Q: Which surface of the target does the binder cover?

A: The target is a MORN repeat variant from Streptomycetaceae. The binder, an antibody Fv, covers a face of strands and neighbouring loops, where hydrophobic patches lie among acidic side chains. All structures and outcomes here are computed predictions, so real binding could differ.

Q: These are the sequences, numbered sequentially along each chain, without antibody numbering.

Target: MTRVNVDDPELDAELDQSVTYQGRLFTGETYEENPRTRVVVAETTYRDGLEDGPTRGWYPDGEIEFEGTVERGLPKGVWRSWHRNGRLAEEKEFGGRQGGVVALRRWSEDGELVEERTFGD

Starting design, the first baseline: VH: EVQLVESGGGLVQPKGSLKLSCAASGFKFGKFVMNWVRQAPGKGLEWVARIGSKSKNYATYYADSVKDRFTISRDDSQSMLYLQMNNLKTEDTAMYYCVRDPLFFSLGPSESRSMYWGQGTLVTVSA VL: DIQMTQSTSSLSASLGDRVTISCRASQDISNLLNWYQQKPDGTVKVLIYYASLLYSGVPSRFSGSGSGTDYSLTISNLEQEDIATYFCQQINSVSRTFGGGTKLEIK

In silico complex, binder last:
């Protein structure tokens, strides 16, 4: 799988926001580095110019910040994010073909559940 | 850290001219498409002008309300965006914002995939 | 230029309400539309891109819908922090025009 730094001069976005590499619709991964530490802070997967597949992000110290999956530009499944201290911060579940949020849970930095909702109506 | 700092605003008489600047830092300026957006006091947002990156051949675009009076330009070596405003009218009175488009729109947080707005510089056109 | 119309300039609602803000384009923009929130202090955030895609970090109570010329932003459970002015913007053409805005206030 082609893996390209987001700063690569051959990587570009079109007016319709499709992503190209060397003038062709991009299939592969992009990664972004923190400019000071050079730690990878984000990875994104593309297929035929649209976000499609796993996506992840990290705090500058390398701890996971978020992860989820995208299907043709829409979030899919359960997306998770974490506080800087490594504790789970949010779970957000997206409906299949509807693409909307169907469930949400949030936790404080101390691990207390502070919000829990279901959607669908 | 991404920063966009506008300057050059002030009081100017109708038919006058003014040049706005936006100093960019914390990112690779030359890769990003840049915009000017304004907001007249008590009014909504109005897109003013857009300039492409080198890969877009620095193509420029203008709102009808400012076409032929305003010129957007950039200096990638100095990470500067400019707006030359000529033949100013009272309706050009507004806060002018420097706005960076994201490199790519994305669902995950990322500096390069975020839109950034400056704090604005006020232009007042008054007799 | 493509004209963007938000027919409601001001809207009052109660906490917990479901609120819908409309935006109409003068021609088909193929879902190439963003929604923005401007807080009372003037700061602007992107909420929605491509008509329905939530920007990262935006609360799930926000959603976008529509197609063709007619689009809407929905807030499903209004909170105090949602006091703001909401703008649509078409990105279908290089002239990135905004709607006139809808100011949302809590009763």

What does heavy Gly108Ile, in CDR-H3, do?

A: Predicted binding is improved, and this candidate becomes the baseline. Glycine only grazes the target's Phe66 and Trp79, whereas isoleucine rests against Thr55 and Phe66. The branched hydrophobic side chain probably fills space that glycine leaves empty.

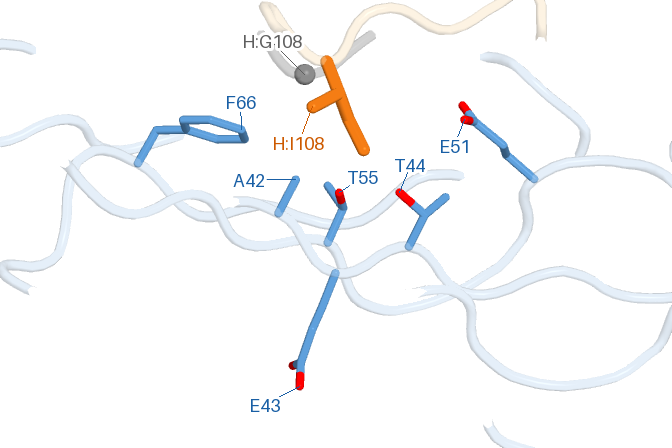
Heavy Gly108Ile near target Thr55 and Phe66, with the old side chain gray, the new one orange and target residues blue. Here and below, any dashes link polar atoms that lie close in one sampled model; some don't hold up in repeat predictions, and the text doesn't count them.

Q: What about heavy Pro109Asp with Ser110Tyr, just along that loop?

A: The candidate ranks far lower. In the baseline, Pro109 lies against target Phe66 and Ser110 hydrogen-bonds to Glu32, but the variant cannot be placed reliably. A charge beside an aromatic ring or a bulky replacement for serine could each be responsible.

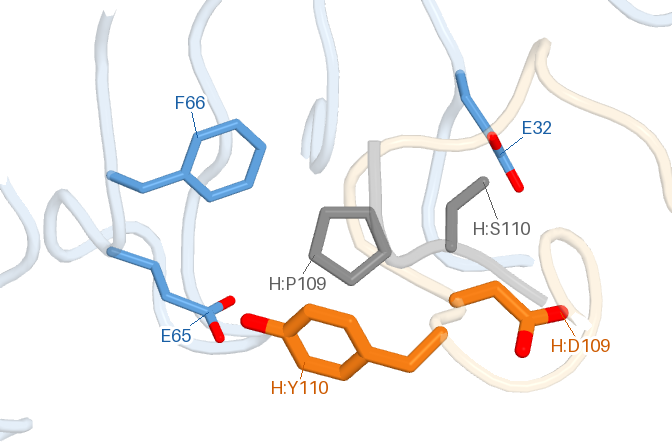
Heavy Pro109Asp and Ser110Tyr, overlaid on the earlier pose, near target Glu32 and Phe66.

Q: How do heavy Lys31Glu, Ser106Gly and Ile108Leu fare together?

A: Predicted affinity decreases sharply, and the binder shifts. In CDR-H1, Lys31 touches target Asp7 and bonds to the Asp8 backbone; glutamate makes no lasting contact, perhaps repelled by those acids. Gly106 trades serine's hydrogen bond to Glu51 for a backbone bond to Tyr46, and Leu108 loses Thr55 and Phe66. Their shares of the loss cannot be separated.

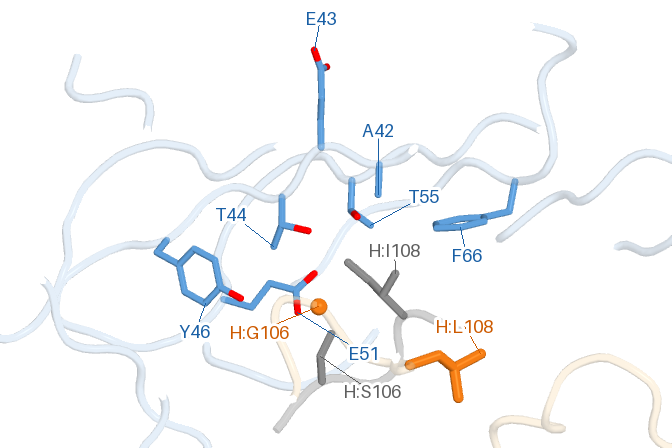
Heavy Ile108Leu and Ser106Gly near target Tyr46, Glu51, Thr55 and Phe66.

Q: And heavy Leu107Pro with Glu111Ile, both in CDR-H3?

A: This pair scores above the baseline and replaces it. Proline keeps leucine's contact with target Pro75 while giving up Trp79. Isoleucine removes a negative charge close to target Glu32 and only brushes that residue. Heavy Ile108 also reaches Val70, although heavy Lys28 loses its salt bridge to Asp7. Less repulsion or a stiffer loop might explain the gain.

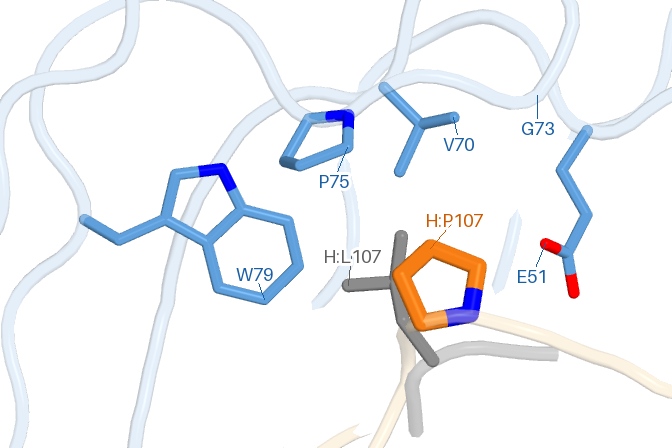
Heavy Leu107Pro near target Gly73, Pro75 and Trp79.

Q: What happens with heavy Ile111Lys?

A: Predicted binding is greatly reduced. Lysine might seem a natural partner for target Glu32, yet it forms no stable contact, and heavy Ile108 loses Val70. With both glutamate and lysine appearing in lower-ranked designs, this position may prefer an uncharged side chain.

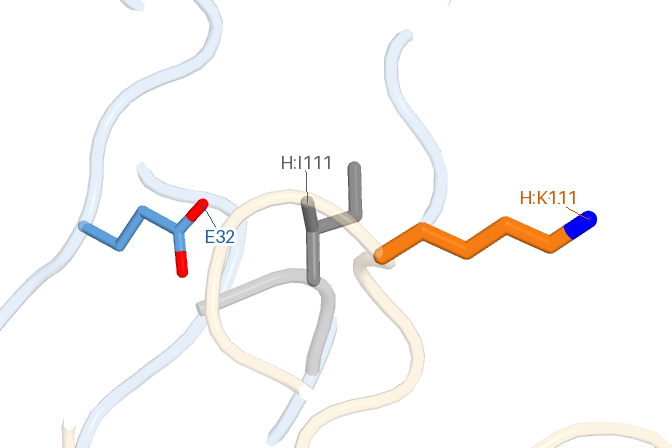
Heavy Ile111Lys near target Glu32.

Q: Does light Asn92Tyr, in CDR-L3, change anything?

A: Predicted binding is essentially unchanged, so the baseline stays. Both side chains merely skim target Leu15, and the larger ring finds no new partner.

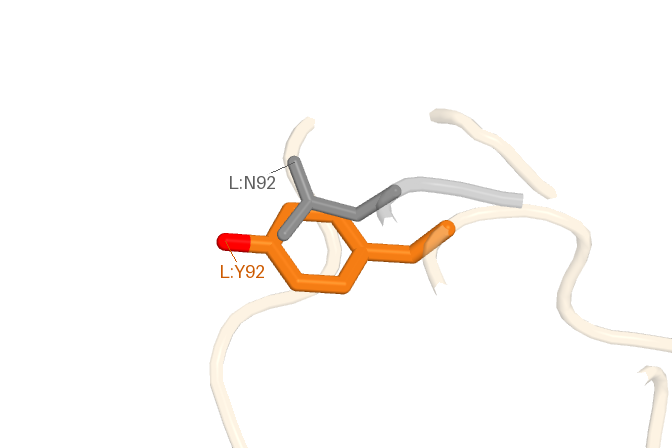
Light Asn92Tyr, with no target residue near enough to draw.

Q: How does heavy Ser106Leu compare?

A: It ranks lower. Leucine leans on target Glu51 and Val70 but cannot make serine's hydrogen bond to Glu51. Its neighbours rearrange too: heavy Pro107 leaves Pro75, and Ile108 exchanges Thr44 and Val70 for Trp79. A small hydrogen-bond donor seems to fit better than hydrophobic bulk.

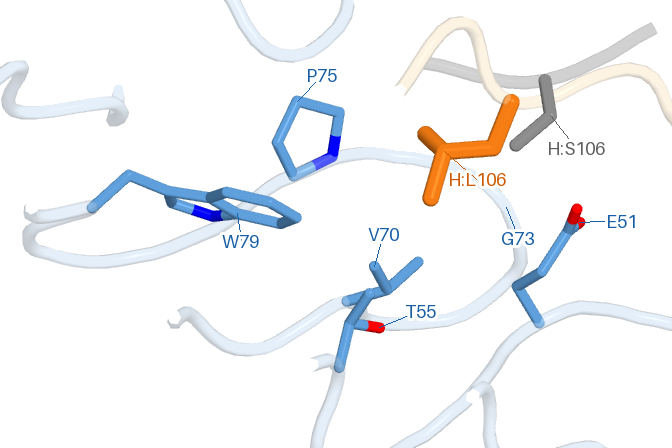
Heavy Ser106Leu near target Glu51, Val70 and Pro75.

Q: What if heavy Ser106Lys is paired with Ser110Asp?

A: The candidate scores far below the baseline. The serines hydrogen-bond to target Glu51 and Glu32 respectively, and their replacement leaves no dependable binding arrangement. Aspartate could repel Glu32, and lysine may be too long despite its complementary charge.

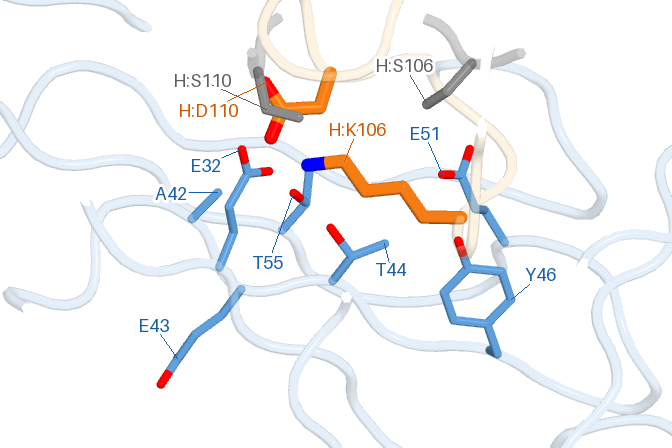
Heavy Ser106Lys and Ser110Asp, overlaid on the earlier pose, near target Glu32 and Glu51.

Q: What comes of heavy Pro107Glu with light Leu32Phe and Arg96Lys?

A: They are predicted to diminish binding markedly. Glu107 meets target Phe94 instead of Pro75, bringing a charge to a hydrophobic patch. In CDR-L1, Phe32 gives up leucine's contact with Gln17 and just grazes Asp16, while light position 96 stays at the fringe of Leu15. The glutamate is a plausible cause, though it is not isolated.

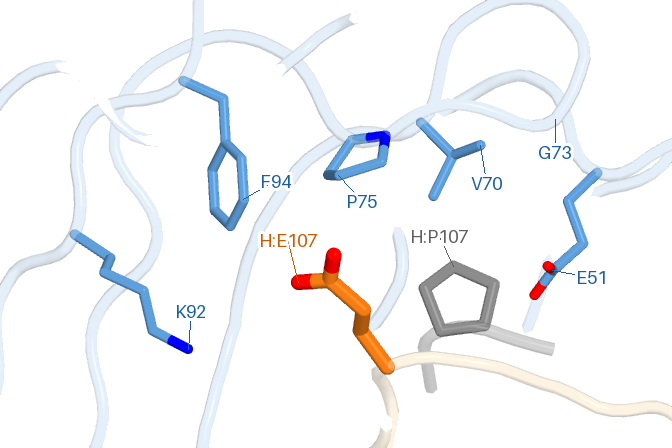
Heavy Pro107Glu near target Pro75 and Phe94.

Q: And light Ser52Thr, in CDR-L2?

A: It ranks about level with the baseline, which is kept. Serine and threonine each make only glancing contact with target Gln98, so the extra methyl group apparently matters little.

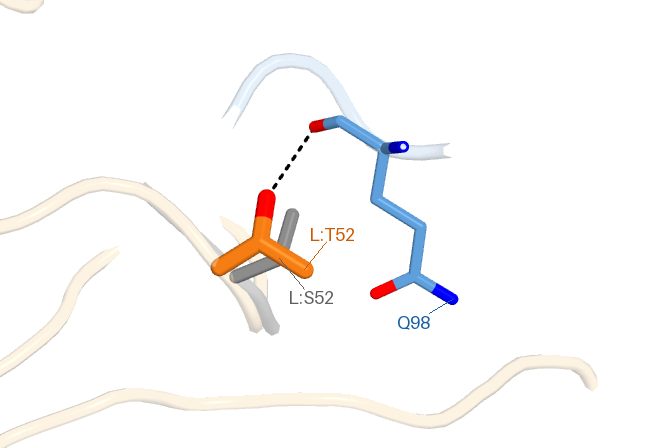
Light Ser52Thr near target Gln98, with the old binder overlaid on the new pose.

Q: Where do heavy Phe104Tyr and Ser106Gly with light Tyr49Phe rank?

A: Far lower. In CDR-H3, Phe104 nestles among target Val6, Leu11, Ala13 and Val19; tyrosine keeps only Val6 and Val19, perhaps because its hydroxyl suits this nonpolar cluster poorly. Gly106 loses the hydrogen bond to Glu51. Light position 49, in the framework, has no lasting target contact either way, making the heavy mutations the likelier causes.

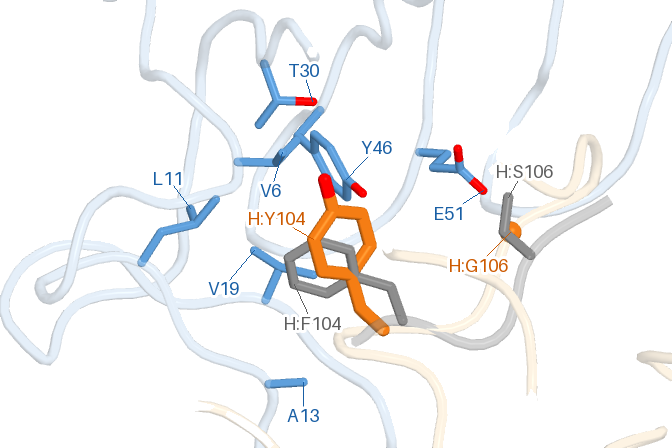
Heavy Phe104Tyr and Ser106Gly near target Val6, Leu11, Ala13, Val19 and Glu51.

Q: How about heavy Lys31Asn with light Ser52Gln and Leu54Gln?

A: Predicted affinity decreases. Lys31 touches target Asp7 and bonds to the backbone of Val6 and Leu11, whereas asparagine bonds to the Asp7 backbone. In CDR-L2, Gln52 settles against Gln98 and Gln54 hydrogen-bonds to Lys92. Those additions may not make up for losing lysine's reach and charge by an acidic loop.

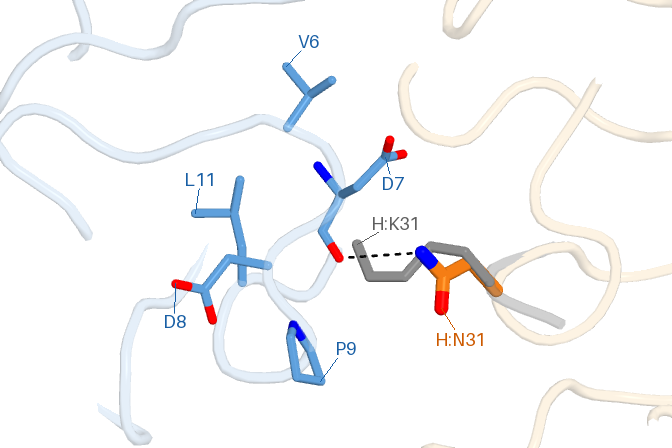
Heavy Lys31Asn near target Val6, Asp7 and Leu11.

Q: What is the effect of heavy Pro107Arg with Arg113His?

A: Predicted binding is much reduced, and the pose moves. Arg113, in CDR-H3, forms salt bridges with target Glu32 and Glu51 and hydrogen bonds with Thr30 and Tyr46. The shorter, mostly neutral histidine only brushes Val6 and Glu32. Arg107 meanwhile swaps Pro75 for Trp79. Losing the salt bridges probably hurts, but either mutation could contribute.

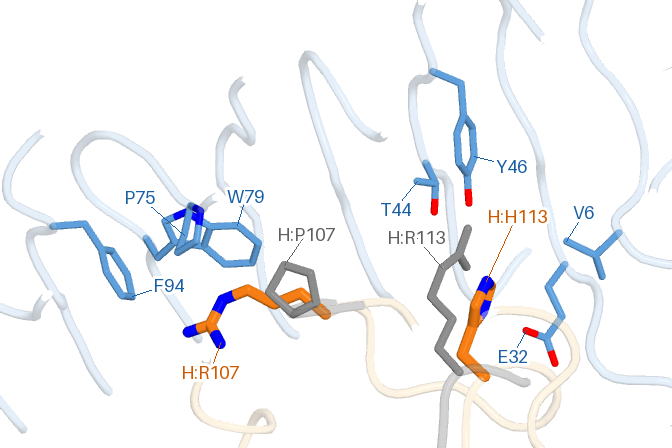
Heavy Arg113His and Pro107Arg near target Glu32, Tyr46, Pro75 and Trp79.

Q: And light Leu32Asn with Asn92Tyr?

A: Predicted affinity holds about steady, and the baseline remains. Asn32 drops leucine's contact with target Gln17, and both new residues sit at the edge of Leu15. Light Leu32's contact therefore looks dispensable.

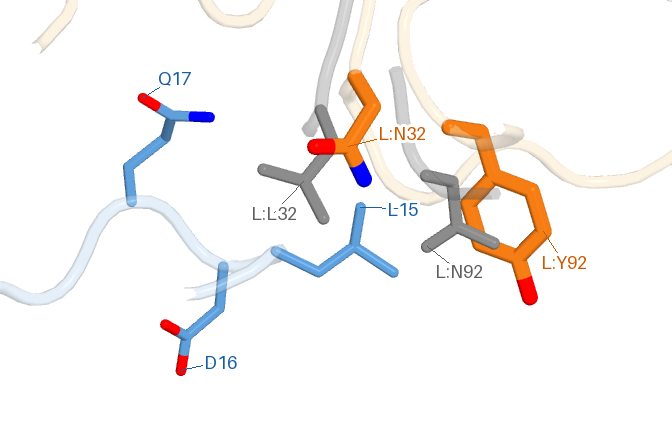
Light Leu32Asn and Asn92Tyr near target Leu15, Asp16 and Gln17.

Q: How do heavy Lys31Tyr, Ile108Thr and Ser110Tyr turn out?

A: They score far below the baseline, with no trustworthy placement. The original residues supply Lys31's backbone bonds, Ser110's bond to target Glu32, and Ile108's contacts with Thr44, Glu51, Thr55, Phe66 and Val70. Threonine is smaller and more polar, and the tyrosines are bulky, but no single cause can be picked out.

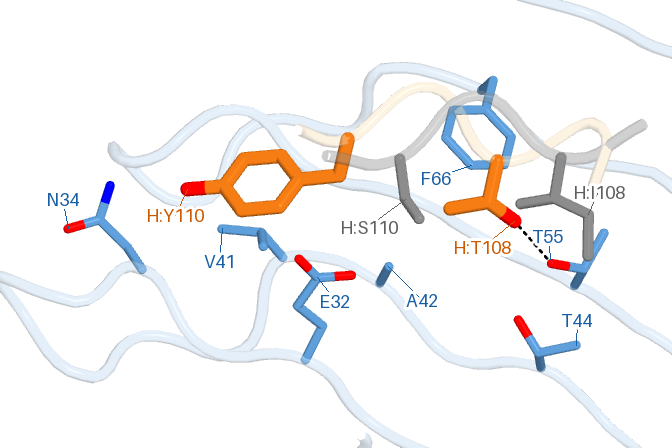
Heavy Ile108Thr and Ser110Tyr near target Glu32, Thr44, Thr55 and Phe66.

Q: What about heavy Phe105Ile and Ser114Arg with light Asn92Tyr?

A: The combination is predicted to boost binding and becomes the baseline. In CDR-H3, Ile105 lies against target Gln17 as phenylalanine does, and position 114 has no lasting contact before or after. Light Tyr92, neutral on its own earlier, still skims Leu15. Heavy Pro107 gains Gly73 and light Tyr50 gains Leu74, while heavy Arg113 loses its bond to Thr30. These contacts do not clearly explain the gain.

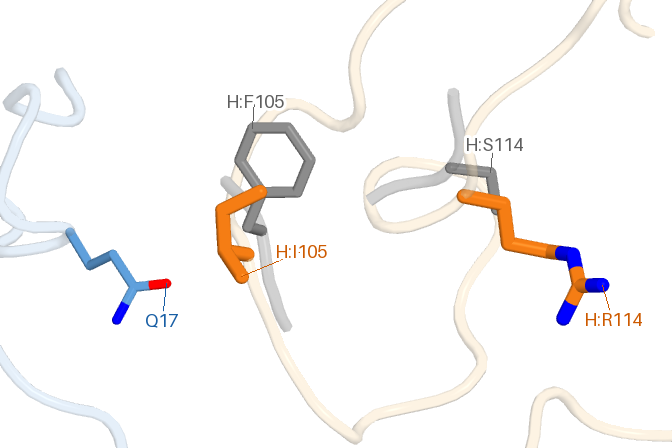
Heavy Phe105Ile and Ser114Arg near target Gln17.

Q: Which design is best overall?

A: That last candidate, which ranks far above the start and has a confidently predicted interface. It carries heavy Phe105Ile, Leu107Pro, Gly108Ile, Glu111Ile and Ser114Arg, plus light Asn92Tyr.

Final design: VH: EVQLVESGGGLVQPKGSLKLSCAASGFKFGKFVMNWVRQAPGKGLEWVARIGSKSKNYATYYADSVKDRFTISRDDSQSMLYLQMNNLKTEDTAMYYCVRDPLFISPIPSISRRMYWGQGTLVTVSA VL: DIQMTQSTSSLSASLGDRVTISCRASQDISNLLNWYQQKPDGTVKVLIYYASLLYSGVPSRFSGSGSGTDYSLTISNLEQEDIATYFCQQIYSVSRTFGGGTKLEIK

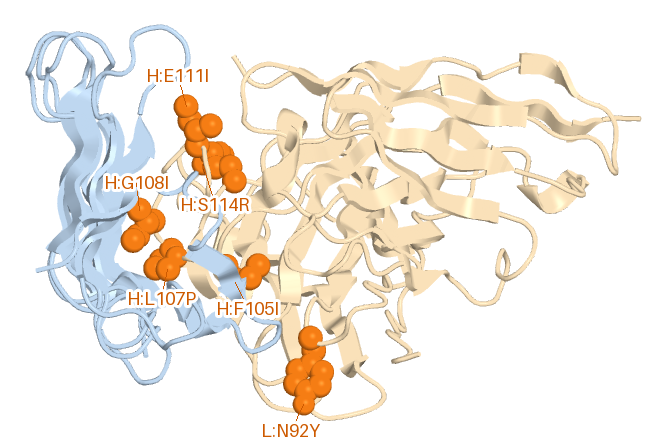
The final complex, with the target pale blue, the binder pale orange and side chains that differ from the start as orange spheres.

Q: What does this target want from a binder?

A: The predictions favor an interface carried by CDR-H3, with nonpolar side chains on the target's hydrophobic patches: heavy Phe104 among Val6, Leu11, Ala13 and Val19, Pro107 by Pro75, Ile108 across Thr55, Phe66 and Val70, and Pro109 on Phe66. The target's Glu32 and Glu51 are met by small hydrogen-bond donors, heavy Ser110 and Ser106, and by the long, positive Arg113. Heavy Lys31 suits the acidic loop around Asp7, while light positions 32, 52 and 92 appear more tolerant.

Single mutations support isoleucine over glycine at heavy 108, and argue against leucine at 106 and lysine at 111. With less certainty, since the mutations come in groups, the predictions favor avoiding acids near the target's acids, charges at heavy 107 or 109, bulk at 110, added polarity at 104 or 108, and shorter replacements for Lys31 or Arg113.